Our target is a DUF4760 domain-containing protein from Caerostris, possibly just one domain of it: MNNSDVPFSLDLEGSDSEEMNFAFGVVTFVMNQYFPYWFQQDAPGDGISDAISRRVLLICEKNHEKFRWSFQQLFQSSPESFASHAKRMTNMLRDMKYRHKRFLHYCAEISVYSAYMYHAGNMEGAQTAISNIFSYLWYLKSKKENLDFTLRDQWKNLEEYCTYISDEVDL

And here is our starting design, a 65-residue minibinder: MIRFEDLSPEQQEQVRALSPEQLKIFRRILKRVRDLFPDEDDDTVFRISALVSKAYFKLLRRARR

Structure prediction before any mutation:
């Protein structure tokens, strides 16, 4: 007998993770804003402040045509194709110096792709986006030279950036 | 590869709690998490996979409503 088949509500052990809360929050926020009739209820945005949410939405709006065109050229509705491309995006981001602008653009872009995947009938795209954002944040947390910067003030610093620094309008 | 018998008793209980459909999804998530975290040990990969799965199941519940 295989004990793995005993069903009840999912209650996986694991403390809350700021990184996972952020990844879930940004992906669900974008999916809910981009295709609201697919999610007929509020996505609570767990782990993501209004300031960050609004900045991510601005990025999505300003890049709407580019993201749509890129999705059409790069993905054929295959969850494996999206997973492979998302990993490449994440690895490229890891190879670059951290910047709030670059990170938020990455979050917006991968979340928008997950929304397009969902619209095409594939909710697994959201899992792909959440996993990749979380893996990047895990990478940042593990870097020794950036440990104190990323652990103590990363979210506050990001929120201040989103509140006070206009992204493409100022440049 | 992570095997059920290699999990802690607590982790085994968590896996037993999954429906057959949830277990299928969890296995796919495990495979992808291993790929994204290639230098992490099996316990870490399992814990990350559990966090991702919890988030994803929460999202699936919202999408069905």
């Amino acid at each position: 007998m295989n004990n793995s088949d005993v069903p009840f509500s999912l209650d996986l052990e694991g403390s809350d993770s700021e990184e996972m809360n952020f990844a879930f929050g940004v992906v669900t926020f974008v999916m809910n804003q981009y295709f609201p009739y697919w999610f007929q209820q509020d996505a609570p945005g767990d782990g993501i402040s209004d300031a960050i949410s609004r900045r991510v939405l601005l990025i999505c709006e300003k890049n709407h045509e580019k993201f749509r065109w890129s999705f059409q050229q790069l993905f054929q509705s295959s969850p494996e194709s999206f997973a492979s491309h998302a990993k490449r995006m994440t690895n490229m981001l890891r190879d670059m110096k951290y910047r709030h602008k670059r990170f938020l653009h990455y979050c917006a872009e991968i979340s928008v792709y997950s929304a397009y995947m969902y619209h095409a009938g594939n909710m697994e795209g959201a899992q792909t986006a959440i996993s990749n954002i979380f893996s990047y944040l895990w990478y940042l947390k593990s870097k020794k030279e950036n440990l104190d910067f990323t652990l103590r003030d990363q979210w506050k610093n990001l929120e201040e950036y989103c509140t006070y620094i206009s992204d493409e309008v100022d440049l | 590869m992570i095997r059920f018998e290699d999990l802690s008793p607590e982790q085994q209980e968590q896996v037993r709690a999954l429906s057959p459909e949830q277990l299928k999804i969890f296995r796919r998530i495990l495979k992808r998490v291993r790929d994204l975290f290639p230098d992490e040990d099996d316990d870490t990969v399992f814990r990350i996979s559990a966090l991702v799965s919890k988030a994803y199941f929460k999202l699936l519940r919202r999408a069905r409503r």

Let's walk around the site. The binder's second helix meets a polar patch that includes target K87, E124, Q127, T128 and S131. Its third helix follows a greasier track, from target W138 and F134 past M20 and F24 to F39 and M123. The loop between these helices rests against target W138.

Every structure here is predicted, and every verdict on binding is computed from those structures, with nothing measured. Each variant edits the binder that is currently the running best, and its edits carry forward only if it improves on that design.

## Variant 1

We begin with Q14->F, R32->E and R64->G, and predicted affinity increases. In helix 2, position 32 gives up a salt bridge to target E124, keeps a hydrogen bond to T128 and adds bonds to Q127 and S131. A carboxylate plausibly suits those amide and hydroxyl donors. However, binder F14 also settles against target L10 and the pose shifts, so we can't divide the credit. Position 64 makes no lasting contact either way. All three edits carry forward.

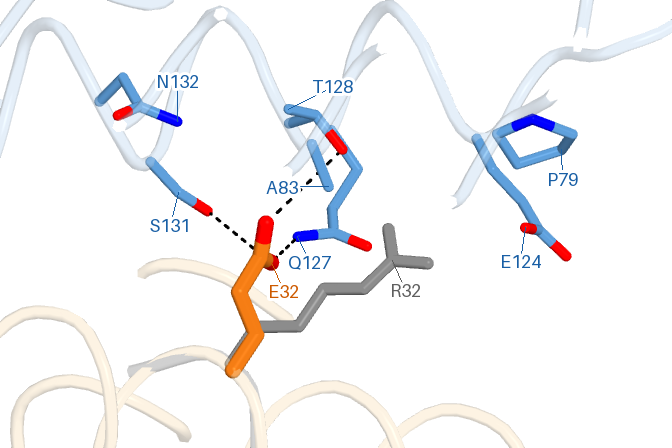
R32->E near target E124, Q127, T128 and S131, with the old side chain gray, the new one orange and target residues blue. In every panel, a dashed line is a polar contact in that particular model; the text follows the consensus of the predictions, so the two can differ.

## Variant 2

R28->S, on its own, is expected to enhance affinity. Serine drops the salt bridge to target E124 but still hydrogen-bonds to Q127. Meanwhile, binder E32 nestles against target T128, and binder Y56 bonds to the backbone of target M123. Perhaps the smaller residue lets helix 2 seat better. This becomes the running best.

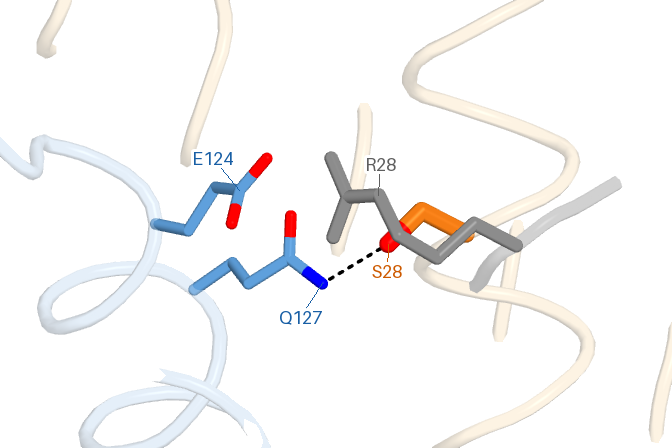
R28->S beside target E124 and Q127.

## Variant 3

Together, I29->R, T44->K and L51->V are predicted to be severely damaging. The binder can no longer be placed reliably. Its I29 lay against target Q127 and its T44 against target W138, and long, charged replacements may fit poorly there.

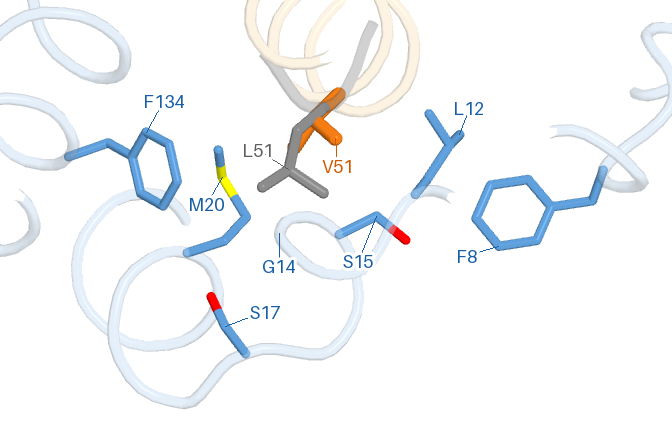
L51->V among target S17, M20 and F134.

## Variant 4

With E32->S, E40->Q and L51->Y, the design is far less likely to bind, by the model. No dependable complex emerges, so we reason from the old contacts. Serine may fall short of target Q127 and T128, while glutamine alters the loop's hydrogen-bond partner for target W138.

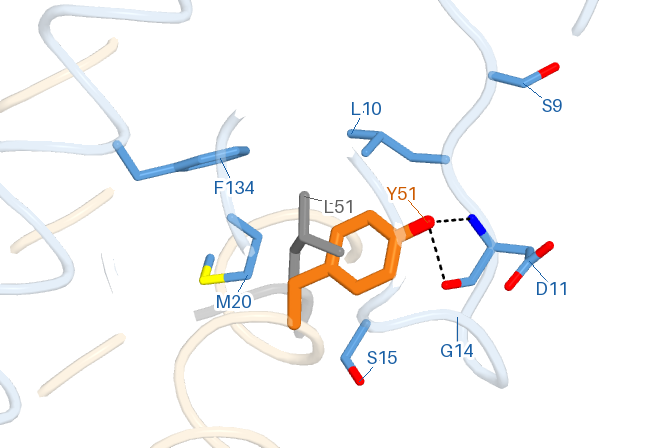
L51->Y near target L10, M20 and F134.

## Variant 5

Next come D35->E, A50->M and R62->Y, which are expected to hurt. Binder Y62 still lies against target F24 and F39, but the salt bridges from positions 62 and 35, to target D46 and K87 respectively, disappear as the pose shifts. Binder M50 finds no steady partner. Lost charge pairing is a plausible cost.

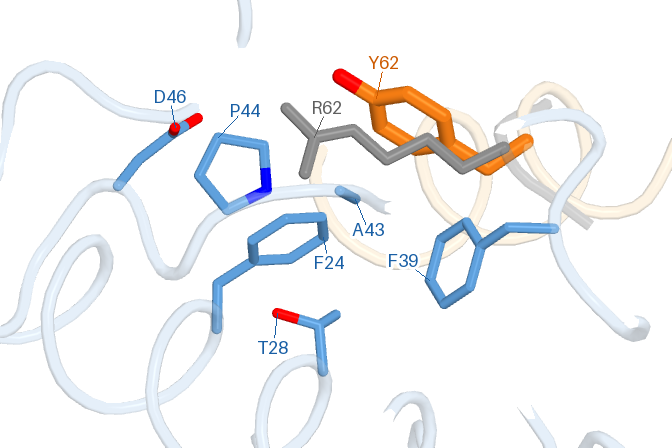
R62->Y beside target F24, F39 and D46.

## Variant 6

For I29->Q, A63->M and R65->Y, predicted affinity decreases sharply. Binder Q29 gains hydrogen bonds to target Q127 and S131, and the binder's tail trades target W38 for Y118 and M123. But binder S28 and E32 both lose their bonds to target Q127, so the new contacts may displace a better network.

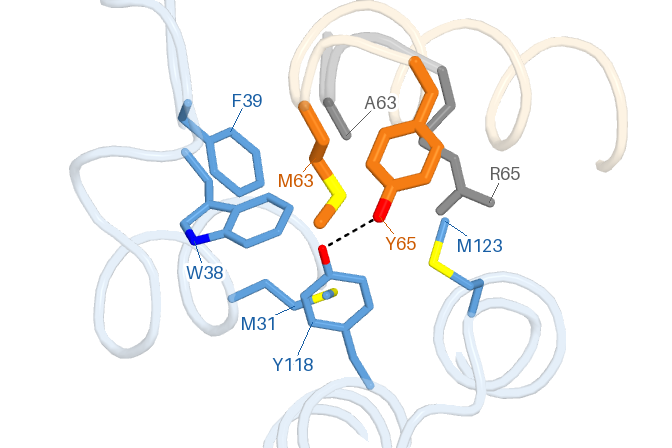
A63->M and R65->Y near target W38, F39, Y118 and M123.

## Variant 7

E32->N, R47->L and L51->I are expected to reduce affinity greatly. Binder I51 makes fuller contact with target M20 and F134, but binder N32 only grazes target Q127, position 47 leaves target F8, and binder E40 releases target W138. Those losses apparently outweigh the added packing.

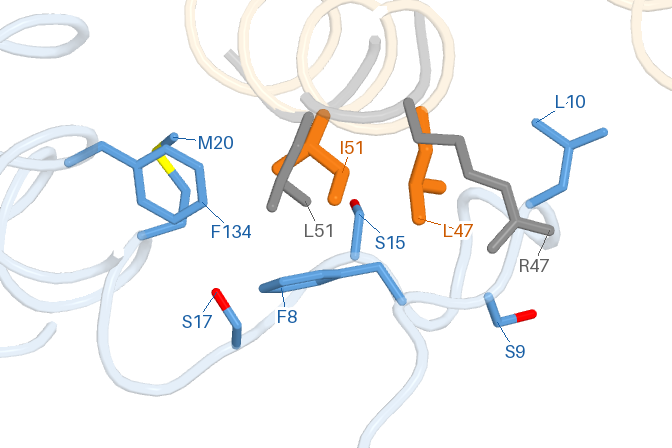
L51->I and R47->L among target F8, S9, M20 and F134.

## Variant 8

Now take A17->D, L36->E and L59->R, a combination predicted to be highly damaging. The binder's placement becomes uncertain. Its L36 rested on target K87, S131 and N132, and its L59 on target M123 and A126. Charges are costly to remove from water, which may explain trouble at such packed positions.

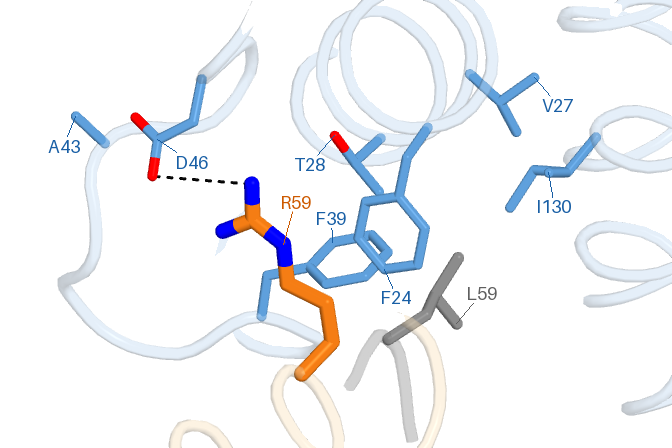
L59->R near target F24, T28, F39 and D46.

## Variant 9

R62->L alone makes the design less likely to bind, by the model. Near the end of helix 3, arginine both leaned on target F24 and F39 and paired with D46. Leucine finds target W38 and P44 instead. Like tyrosine earlier, it bonds backbone to backbone with target Q40 but lacks a charge, suggesting that the salt bridge matters.

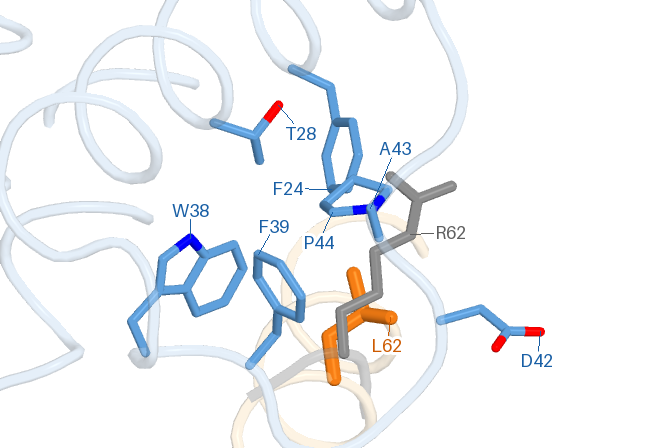
R62->L among target F24, W38, F39 and P44.

## Variant 10

What about V52->S? Predicted affinity decreases steeply, and no convincing arrangement remains. In the middle of helix 3, valine sat against target M20. A small hydroxyl side chain is probably a poor match for that oily neighbor.

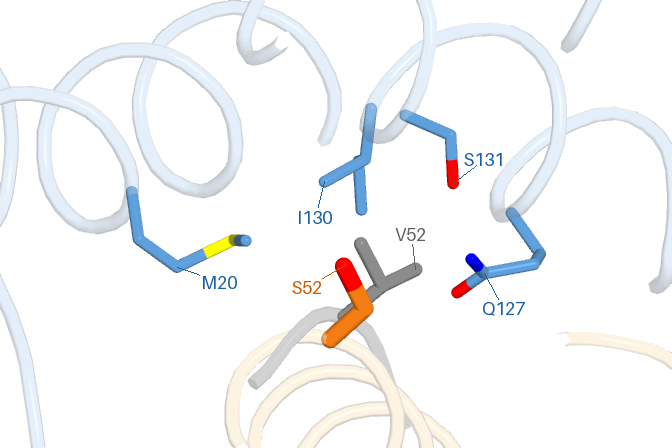
V52->S beside target M20, I130 and S131.

## Variant 11

E32->D is expected to hurt badly. The charge is unchanged, but the side chain is one carbon shorter, and it merely brushes target Q127 where glutamate bonded to both Q127 and T128. Reach seems to matter here.

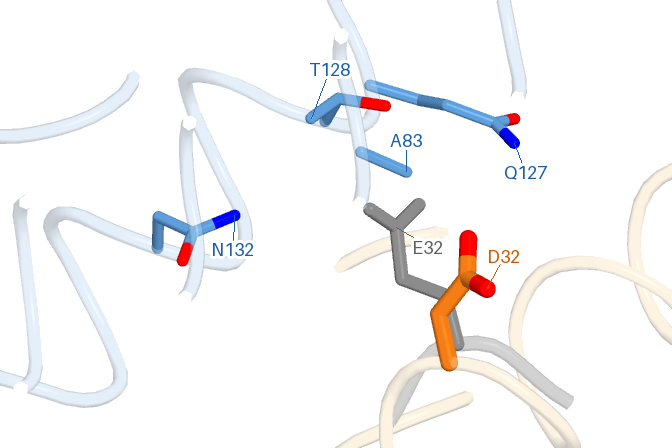
E32->D near target Q127 and T128.

## Variant 12

Combining E32->R, I48->M and Y56->L is expected to reduce affinity drastically, leaving no trustworthy pose. Besides disturbing the polar patch, this reshapes the residue against target F134 and W138 and removes the hydroxyl available to target M123's backbone. Any of these could contribute.

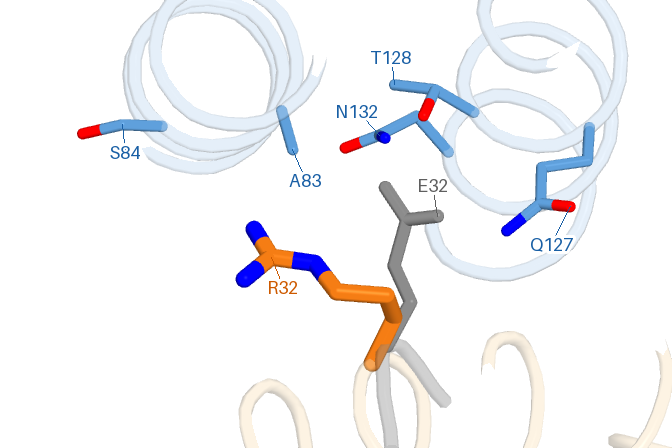
E32->R, laid onto the earlier design's pose, near target A83, Q127 and T128.

## Variant 13

R47->H, L51->E and K54->Y, all in helix 3, are predicted to be very damaging. We get no reliable complex to inspect. Histidine may lose arginine's contact with target F8, and glutamate would bring a charge near the hydrophobic target residues M20 and F134.

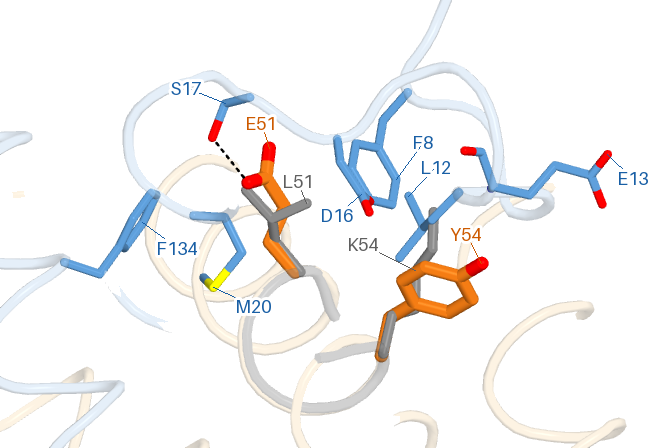
K54->Y and L51->E among target F8, L12, M20 and F134.

## Variant 14

After F14->W, A55->E and Y56->N, the design is much less likely to bind, by the model, and its docking is unresolved. Binder A55 fitted against target M20 and F24, an unpromising home for a carboxylate. Asparagine probably can't cover target M123, A126 and Q127 as tyrosine did.

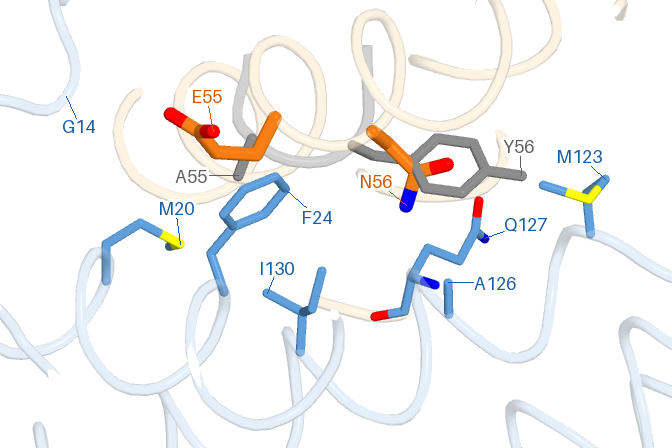
Y56->N and A55->E near target M20, F24, M123 and Q127.

## Variant 15

With I48->V, predicted affinity decreases. Valine still touches target F134 and W138, but binder F37 slips off target F134, and binder D35 loses its salt bridge to target K87. The missing carbon may loosen the surrounding fit.

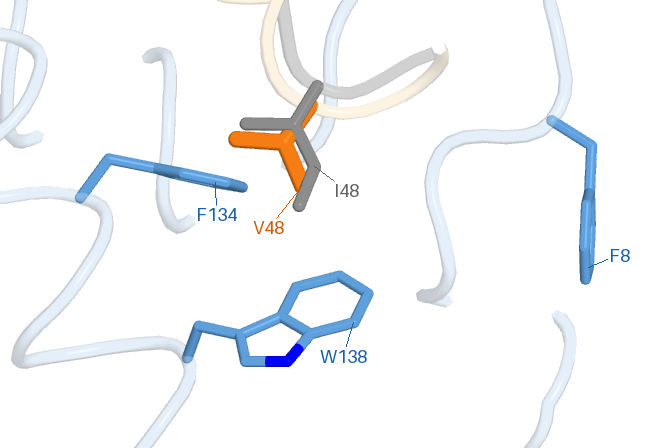
I48->V beside target F8, F134 and W138.

## Variant 16

E32->R, now by itself, restores the starting residue and is predicted to be strongly damaging. Arginine only skims target A83, Q127 and T128, and binder S28 also loses its bond to target Q127. Alongside the aspartate result, this suggests that the position needs both length and hydrogen-bond acceptors.

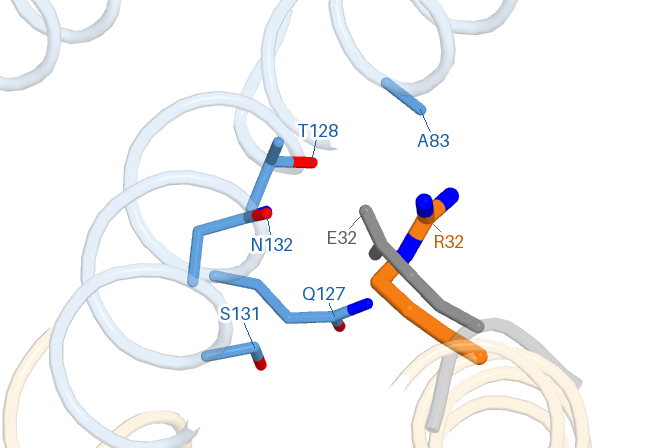
E32->R near target A83, Q127, T128 and S131.

## Variant 17

In the loop, E40->D is expected to hurt considerably. Glutamate lay against target W138 and hydrogen-bonded to it, whereas with aspartate the binder has no assured placement. Shortening might disturb the packing or the loop's shape, but the contacts don't settle why the effect is so large.

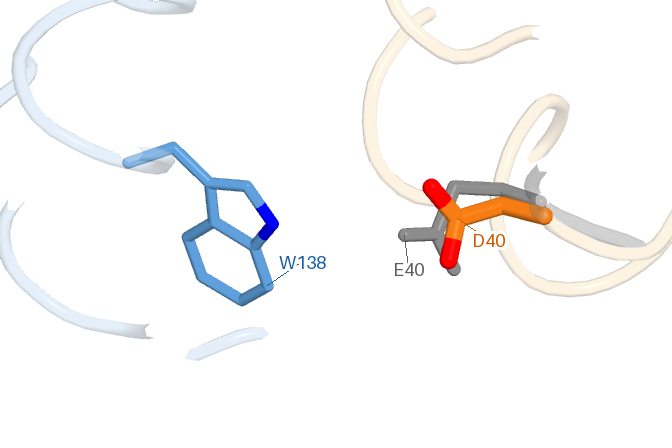
E40->D beside target W138.

## Variant 18

S28->H, F37->I and T44->F are expected to reduce affinity severely, and no credible pose results. Larger rings may crowd target Q127 and W138, while isoleucine changes the loop's fit against target F134, S135 and W138. We can't single out a cause.

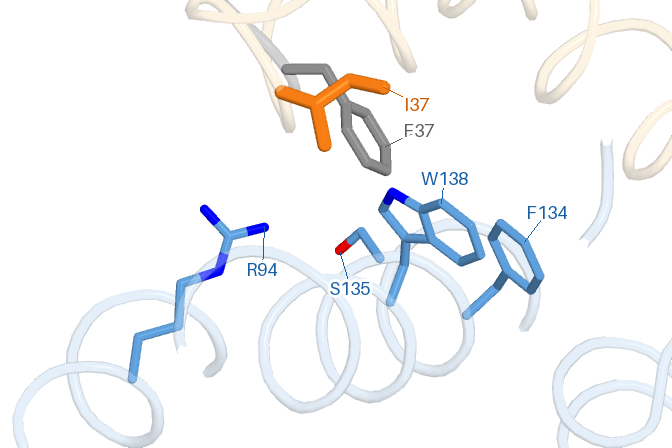
F37->I among target R94, F134, S135 and W138.

## Variant 19

R3->K, F37->N and S53->G are predicted to be advantageous. Position 37 exchanges aromatic packing for hydrogen bonds to target R94 and S135, partners well suited to an amide. The backbone of binder L36 also bonds to target R94, although binder D35 leaves target K87 and binder E40 loses its bond to target W138. Positions 3 and 53 make no lasting target contact, but we can't exclude a contribution from them. All three edits are kept.

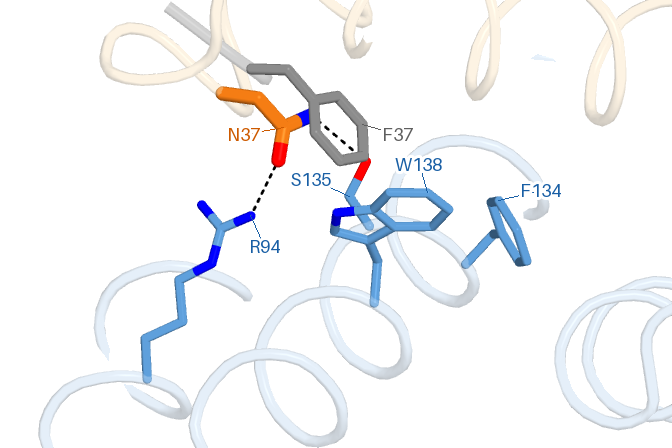
F37->N among target R94, F134, S135 and W138.

## The resulting design

Variant 19 is our overall best, and its predicted affinity is far above that of the start. It carries R3->K, Q14->F, R28->S, R32->E, F37->N, S53->G and R64->G.

Here is its sequence: MIKFEDLSPEQQEFVRALSPEQLKIFRSILKEVRDLNPDEDDDTVFRISALVGKAYFKLLRRAGR

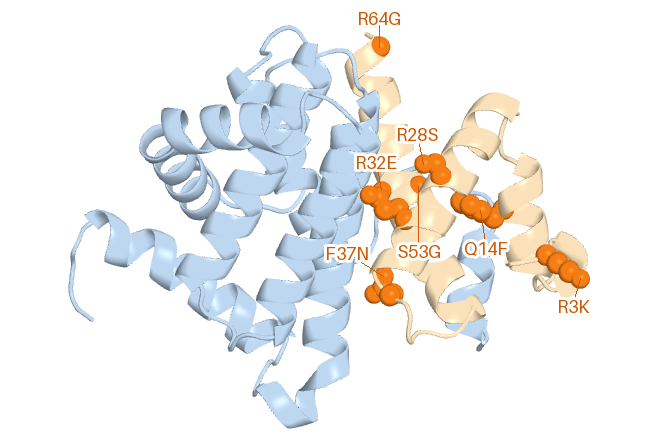
The whole final complex, with the target pale blue, the binder pale orange and side chains that differ from the start as orange spheres.

So what does this target want? At its polar patch around Q127, T128 and S131, the predictions favor a small serine at binder position 28 and glutamate at 32, both supported by single edits. In the binder's loop they prefer glutamate to aspartate at 40. Leucine at 36 and asparagine at 37 also appear suitable, though that evidence comes from combined edits.

Along helix 3, the predictions favor hydrophobic packing: isoleucine at 48 against target F134 and W138, and valine at 52 against target M20. Less directly, they support a small alanine at 55, tyrosine at 56 and leucine at 59. Arginine at 62 completes the interface, lying against the target's aromatic rings and joining binder K58 in pairing with target D46.

They disfavor shortening binder E32, E40 or I48, reversing the charge at 32, removing it at 62, and putting polar or charged side chains into the hydrophobic face of helix 3.